Researcher: The target is a conserved domain protein from Desulfovibrionaceae: MLNRASLEGDVEARLRRLPIGHCLDLRTFKRNRSVCFHRTGADAYGVVEKGFHEESWEGLSLDEALRLLRTLLRREFPRSTKVRCYTLSSPDAADVNRMGHGAGRFGIAR

The starting design is a 76-residue minibinder: NKRRLIRRLKRLLRRDKRKFRRARAKLRRALAAGGAVSAAYINRTYDRAKKLYSNVDGLDDEIMMLEEELREEAAQ

Computed backbone of the complex, before any changes:
Amino acid sequence: MLNRASLEGDVEARLRRLPIGHCLDLRTFKRNRSVCFHRTGADAYGVVEKGFHEESWEGLSLDEALRLLRTLLRREFPRSTKVRCYTLSSPDAADVNRMGHGAGRFGIAR
Amino acid sequence: NKRRLIRRLKRLLRRDKRKFRRARAKLRRALAAGGAVSAAYINRTYDRAKKLYSNVDGLDDEIMMLEEELREEAAQ
């Protein structure tokens, strides 16, 4: 678990050393919400948000990805004081780590 | 302290769960009305329920994380 207070700096350092083709996957404690960075080139990242919102971005520079991270942390991790962080060898591994419910709208069973 | 924070967050969670259930019921009735209600009303009702859901899930997640930390601390 990474501390929210230093998270942006910790993620920047990890993205700079992330091998091309690999992913840095940020998750809630329950693992049901995620923001995943995929390094596709020397200064090229894809980002996939899967949580309260579902969006993706391609071809972002590191600086663009870090600016987006600030927005996505507020949106997907608004109350999280700690965040799970995984370094994965492919984007497909990130999908396995999602622990959401499959119940369409809102996903909460009574 | 952490136990006191957890108790406070659980009170907020119960309150927001009640609000969410009411908002979800309102949305379900709006959708069941078909064309009898405006798209704007459905959108507002959906946005309200969605916001309350995000509050509920955010609180649940943080409470579970804090409880795990207490368990880990007690095991040391």

How does it sit on the target?

Modeller: Every structure and effect on binding here is a computed estimate, not a measurement. The binder has two helices, and the second makes most of the contacts. Its Phe20, Leu27, Tyr46, Ala49, Lys50 and Tyr53 gather around target Phe106, while binder Tyr53 and Ser54 meet target Phe52.

An acidic stretch follows, lying against target loops. Binder Asp57 pairs with target Lys30 and Arg33, and binder Asp60 with that same lysine. Binder Asp61 hydrogen-bonds to the target backbone at Phe29 and Lys30, and binder Glu62 to target Thr81. Further along, binder Met64, Met65 and Glu68 cover target Phe29, and binder Glu69 pairs with target Lys82.

Researcher: Each round makes swaps in the current lead, the best binder so far, and they are kept only if the prediction improves. A colleague asks how R28K+Y53W+E62D+E68Q compares with the start. Your opinion?

Modeller: It is predicted to bind far more poorly. No reliable placement emerges, so I can only reason from the old contacts. Binder Tyr53 hydrogen-bonds to the backbone of target Phe106, which tryptophan may not reproduce, and aspartate at 62 may be too short to reach target Thr81.

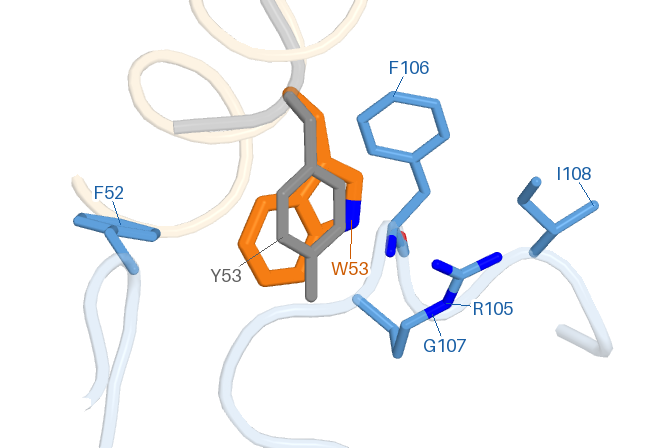
Y53W near target Phe52 and Phe106, with the old side chain gray, the new one orange and target residues blue. Here and below, any dashes link polar atoms that lie close in one sampled model; the text goes by what most predictions agree on, which may be fewer bonds.

Researcher: What is your best estimate for E62M+M65F+E69D: does it strengthen, weaken or preserve binding?

Modeller: Weakens it greatly, by this estimate, with no dependable pose. Methionine cannot replace the hydrogen bonds from binder Glu62 to target Thr81. A rigid ring at 65 and a shorter acid at 69 might also fit less well against target Lys82.

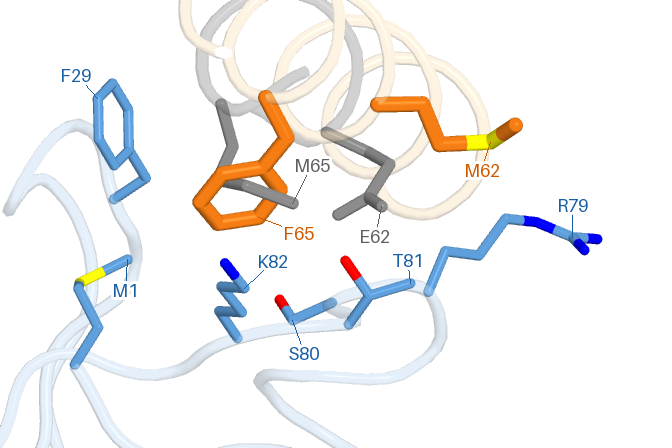
M65F and E62M beside target Phe29, Thr81 and Lys82.

Researcher: What's E62Q+M65Y+E68M likely to do to binding?

Modeller: Likely diminish it sharply, and the predicted placement is uncertain. Glutamine keeps the length of binder Glu62 but lacks its charge, which may matter at target Thr81. Both other swaps alter side chains lying on target Phe29, so the cause isn't isolated.

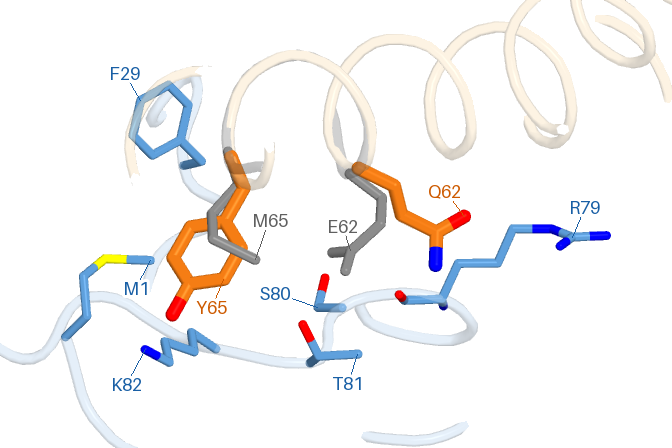
M65Y and E62Q near target Phe29 and Thr81, with the variant laid onto the earlier pose.

Researcher: My colleague wonders whether R28Y+A49G+L59D binds better or worse than the current lead. Which is it?

Modeller: Worse, as modelled. Binder Tyr28 removes a positive charge near target Arg110 but only grazes target Ala109, and binder Asp59 trades packing on target Arg79 for a salt bridge. Binder Asp16 and Asn55 also reach that arginine. Glycine at 49, however, loses target Phe106 and tends to loosen helices, which may outweigh those gains.

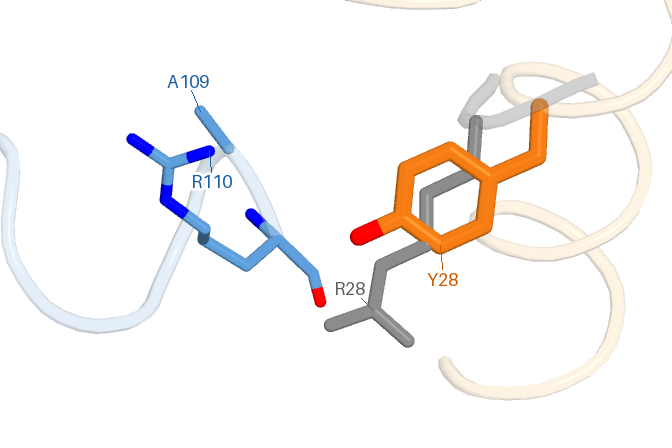
R28Y near target Ala109 and Arg110, with the old binder laid onto the new pose.

Researcher: Could you estimate the effect of Y53L+D60Q+E62R+M64Y?

Modeller: Much weaker binding is predicted, without a trustworthy pose. The binder gives up a ring against target Phe52 and Phe106, an acid paired with target Lys30, and another acid at target Thr81. Arginine at 62 plausibly suits this positively charged surface badly.

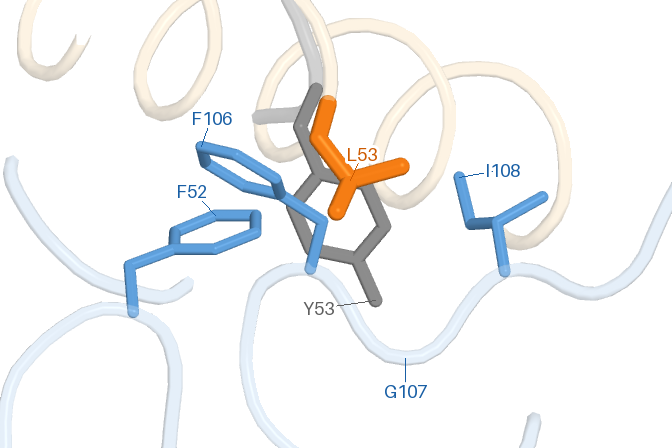
Y53L near target Phe52 and Phe106, with the variant laid onto the earlier pose.

Researcher: What's R28Y+K51Y+S54V+N55E likely to do?

Modeller: Likely enhance binding, the prediction says, so this becomes the current lead. Binder Glu55 forms a salt bridge with target Arg79, where asparagine had no lasting contact. Binder Tyr28 rests on target Ile108, replacing an arginine close to the like-charged target Arg110. Valine at 54 gives target Phe52 a greasier partner than serine, while position 51 stays off the interface. Better charge matching and packing may both contribute, but no swap can claim the gain alone.

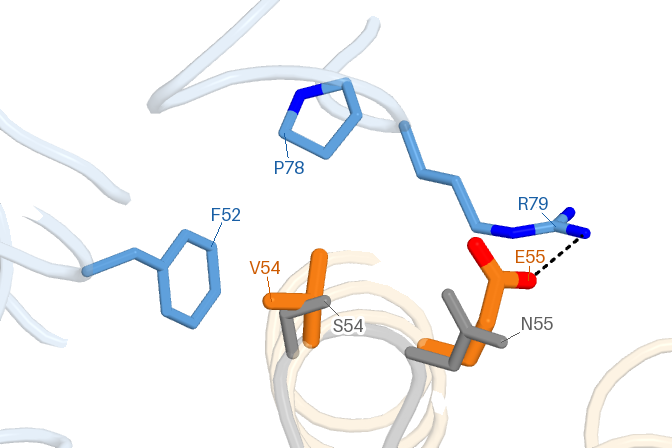
S54V and N55E beside target Phe52, Pro78 and Arg79.

Researcher: What should I tell my colleague about Y53W+D61Q+E62Q on this new lead?

Modeller: That it is expected to bind far more poorly. It has no settled placement. Binder Asp61 and Glu62 both hydrogen-bond to the target backbone, and neutral amides are generally weaker acceptors than carboxylates. The larger ring at 53 could also crowd target Phe52 and Phe106.

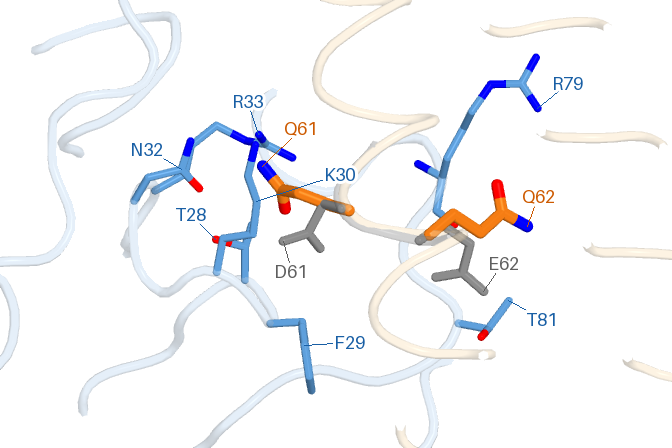
D61Q and E62Q near target Phe29, Lys30 and Thr81, with the variant laid onto the earlier pose.

Researcher: Does V54L+E55Q+L59W+M64W strengthen, weaken or preserve binding?

Modeller: Weakens it greatly, by this estimate. Binder Gln55 reduces the salt bridge with target Arg79 to a hydrogen bond. The larger residues at 54, 59 and 64 keep their partners, but the binder shifts, and its Tyr53 and Asp57 come off target Phe52. I suspect the bulk pushes the helix out of place.

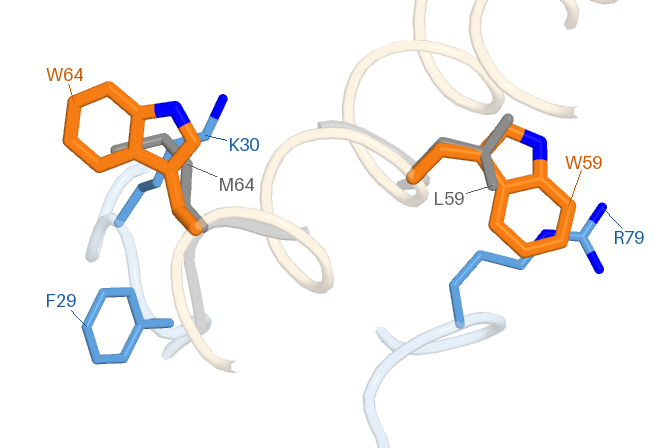
M64W and L59W beside target Phe29, Lys30 and Arg79.

Researcher: What is the likely effect of L27V+D57N+E62D?

Modeller: A large predicted loss, with no clear pose to inspect. Asparagine at 57 lacks the charge for salt bridges to target Lys30 and Arg33. The other swaps shorten side chains that reach target Ile108 and Thr81, so those contacts may suffer too.

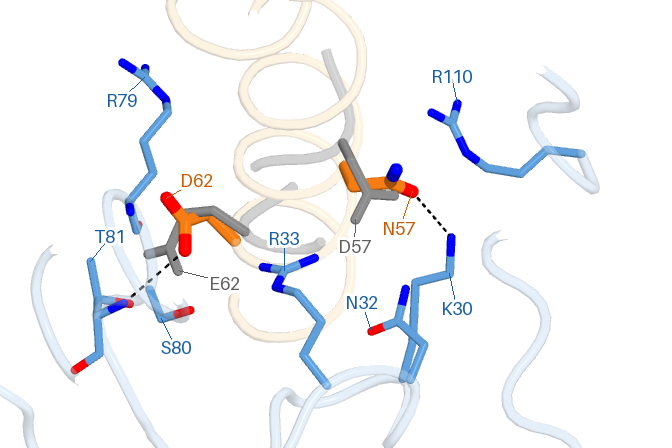
D57N and E62D near target Lys30, Arg33 and Thr81.

Researcher: My colleague asks where F20W+Y28A+D60Y+M65Y stands against the current lead. Your view?

Modeller: Far below it in predicted binding. Binder positions 20 and 28 let go of target Phe106 and Ile108. Binder Tyr60 lies against target Lys30 without the old salt bridge. Binder Tyr65 adds a contact with target Met1, but binder Glu69 loses its bridge to target Lys82. The added packing seems poor compensation.

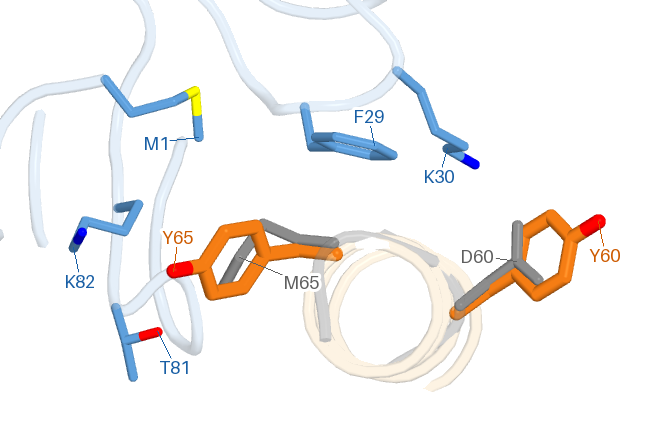
M65Y and D60Y beside target Met1, Phe29, Lys30 and Lys82.

Researcher: Your best estimate for V54Y+M65I+E68L?

Modeller: Much weaker binding, as computed. Binder Tyr54 keeps target Phe52 and adds a hydrogen bond to its backbone, binder Ile65 adds target Met1, and binder Leu68 stays on target Phe29. Binder Tyr53 does lose target Phe52, but the contacts don't explain so large a drop.

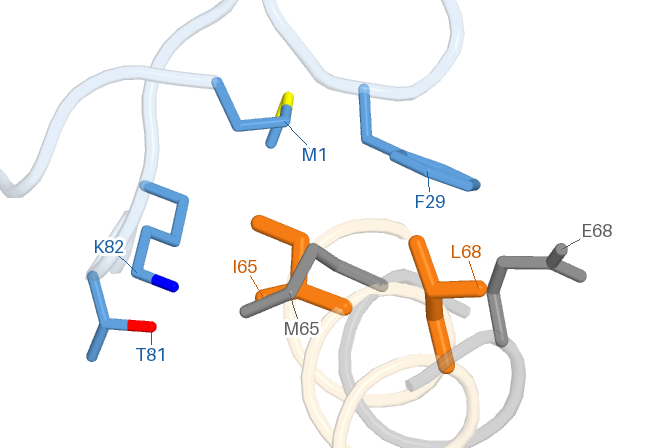
M65I and E68L beside target Met1, Phe29 and Lys82.

Researcher: What's F20L+A49G+D57E+D61N likely to do?

Modeller: Likely diminish binding severely, and the model cannot place it with confidence. Glutamate at 57 keeps the charge but may overreach the site formed by target Lys30, Asn32 and Arg33. Position 61 also loses its charge, and two side chains near target Phe106 shrink, so the blame can't be assigned.

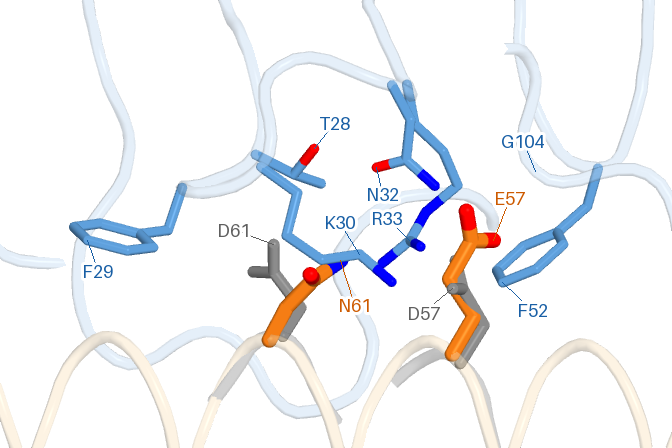
D61N and D57E near target Phe29, Lys30 and Arg33, with the variant laid onto the earlier pose.

Researcher: How would you answer my colleague on R24A+K50F+D57Y+G58A: stronger, poorer or comparable?

Modeller: Far poorer, by prediction, and without a reliable pose. In the current lead, binder Arg24 and Gly58 only brush the target, and binder Lys50 lies on target Phe106. Binder Asp57 has salt bridges and a hydrogen bond to lose, which makes a bulky neutral ring there my main suspect.

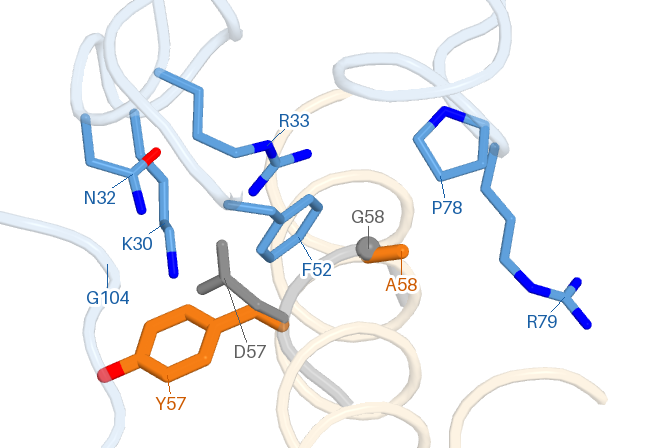
D57Y and G58A near target Arg33, Phe52 and Arg79, with the variant laid onto the earlier pose.

Researcher: Would Y53F+M64E+E68L strengthen, weaken or preserve binding?

Modeller: Weaken it, by this estimate. Binder Phe53 keeps both target phenylalanines and adds target Arg105, while positions 64 and 68 stay on target Phe29. Binder Glu69 gains packing on target Lys82, but binder Asp57 loses its bridge to target Lys30. A charge at 64 may be a poor neighbour for the ring, though the contacts leave the cause open.

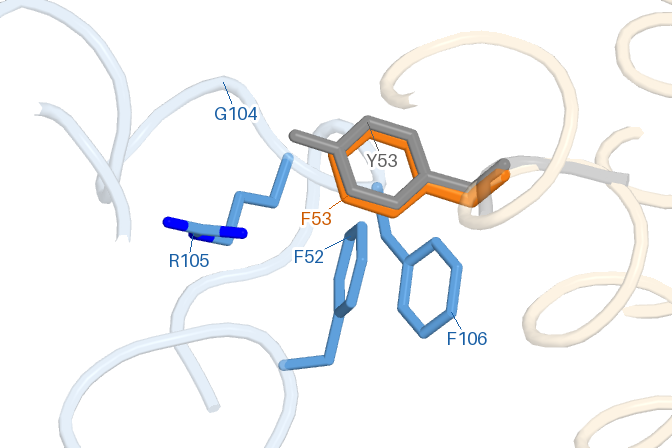
Y53F beside target Phe52, Arg105 and Phe106.

Researcher: What's K50F+G58A+M64A likely to do?

Modeller: Likely enhance binding, as modelled, and it becomes the current lead. Where lysine met only target Phe106, binder Phe50 also reaches target Phe52 and His53. Binder Ala58 settles against target Pro78 and Arg79, and alanine favors a helix more than glycine does. Binder Ala64 keeps target Phe29 but leaves target Lys30, which also loses its bridge to binder Asp57 and its packing with binder Asp61.

The new packing presumably outweighs those losses. K50F and G58A also appear in the round with R24A and D57Y, which points to one or both of those two as the trouble there.

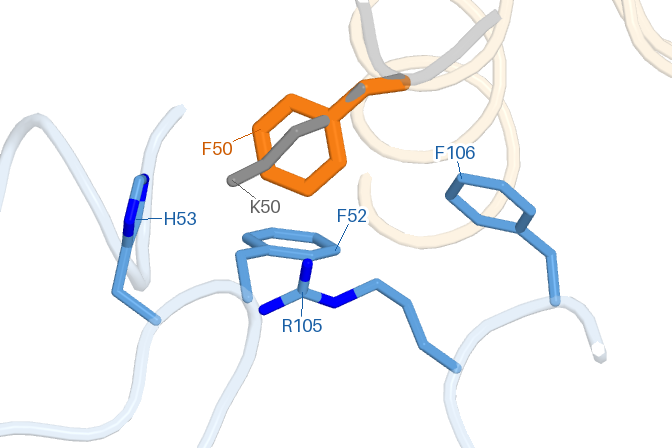
K50F beside target Phe52, His53 and Phe106.

Researcher: My colleague would value your opinion on Y46Q+F50Q+D61N against this lead.

Modeller: It is predicted to bind far more poorly, and in a different pose. Binder Gln46 and Gln50 leave the patch around target Phe106, one skimming target Gly102 and the other meeting target Val96. Binder Asn61 bonds to target His22, Thr87 and Ser89 instead of Phe29 and Lys30. Removing two rings and an acid probably releases two anchors at once.

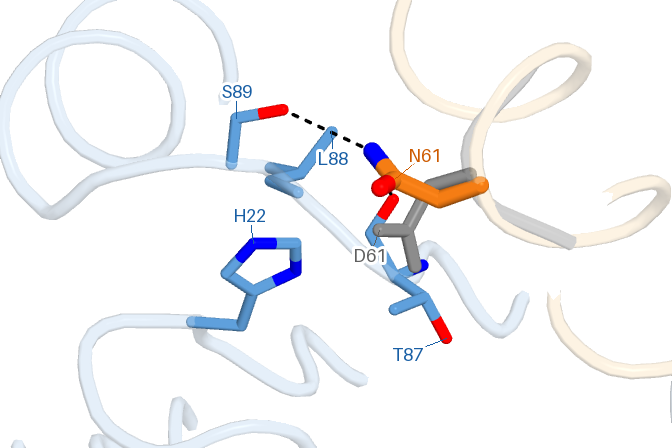
D61N near target His22, Thr87 and Ser89, with the old binder laid onto the new pose.

Researcher: What do you estimate for L9E+D57N+E62M+E69R?

Modeller: Far weaker binding is expected, and no convincing placement appears. Binder Leu9 hardly meets the target, but the other swaps remove acids that engage target Arg33, Thr81 and Lys82. Arginine at 69 might also repel that lysine.

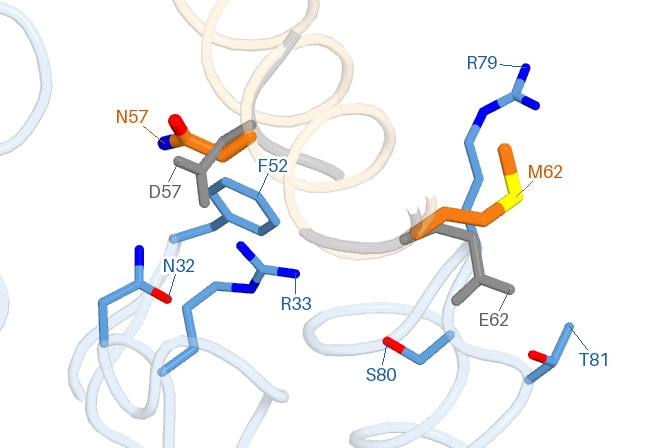
D57N and E62M near target Asn32, Arg33 and Thr81, with the variant laid onto the earlier pose.

Researcher: What is Y28M+D57V+D60Q+E69W likely to do?

Modeller: Likely cut predicted binding sharply. Position 28 has no lasting contact before or after. The other swaps remove salt bridges to target Arg33, Lys30 and Lys82, leaving only a faint touch from binder Val57 on target Leu88. The binder shifts and its Asp61 leaves target Thr28 and Phe29, suggesting that the acids hold the helix in register together.

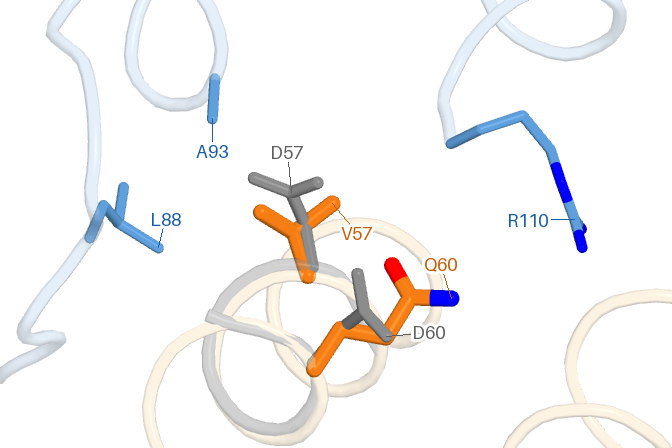
D57V and D60Q with target Leu88, Ala93 and Arg110, the old binder laid onto the new pose.

Researcher: My colleague asks whether A58E+D60Q+E62H binds more strongly or more poorly. What do you say?

Modeller: Much more poorly, in the model, so the lead stands. Binder Glu58 adds a bridge to target Arg33 and a bond to the backbone of target Arg79. Binder Gln60 trades its bridge to target Lys30 for a hydrogen bond, and binder Asp57 and Asp61 regain their lost contacts with that lysine. But binder His62 loses target Ser80 and Thr81, while binder Leu59 and Asp61 slip off target Arg79 and Thr28. New polar contacts apparently cannot make up for that.

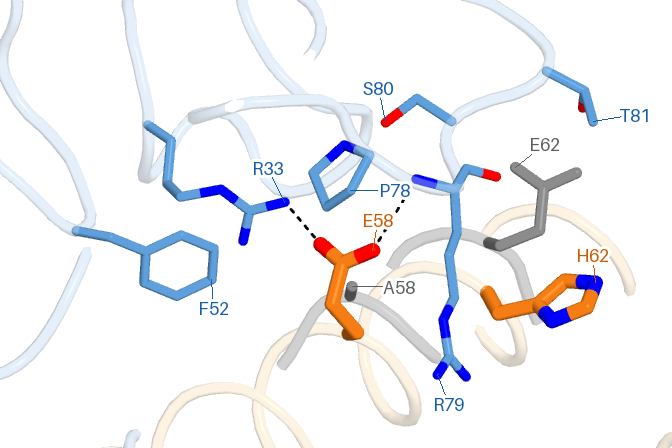
A58E and E62H beside target Arg33, Arg79 and Thr81.

Researcher: Which design is best overall?

Modeller: The one carrying R28Y+K51Y+S54V+N55E and K50F+G58A+M64A. It is predicted to bind far better than the start, with a confidently modelled interface.

Its sequence is: NKRRLIRRLKRLLRRDKRKFRRARAKLYRALAAGGAVSAAYINRTYDRAFYLYVEVDALDDEIAMLEEELREEAAQ

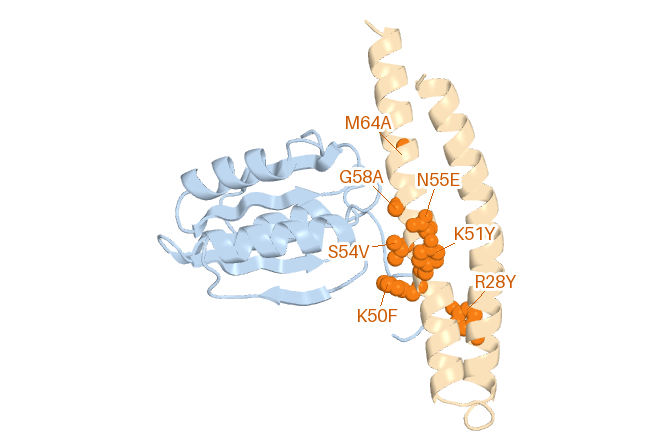
The whole final complex, with the target pale blue, the binder pale orange and side chains that differ from the start as orange spheres.

Researcher: So what does this target want from a binder?

Modeller: The predictions favor a helix that presents acids to the target's basic loops. Keep binder Asp57 for target Asn32 and Arg33, binder Asp61 for the backbone of target Phe29 and Lys30, and binder Glu62 for target Thr81. Every round altering one of them fares far worse, even when the charge is kept, though no swap is tested alone. Binder Glu55, Asp60 and Glu69 add salt bridges to target Arg79, Lys30 and Lys82, respectively.

They also favor aromatic rings at binder positions 20, 46, 50 and 53 around target Phe106, with the latter two reaching target Phe52. Elsewhere, modest nonpolar side chains suit the binder: Val54 on target Phe52, Ala58 and Leu59 on target Arg79, and Ala64 and Met65 on target Phe29.

On these predictions, avoid neutralizing or resizing the central acids, putting glycine at 49, or loading positions 54, 59, 64 and 65 with large rings. An added contact is not enough when the existing anchors are lost.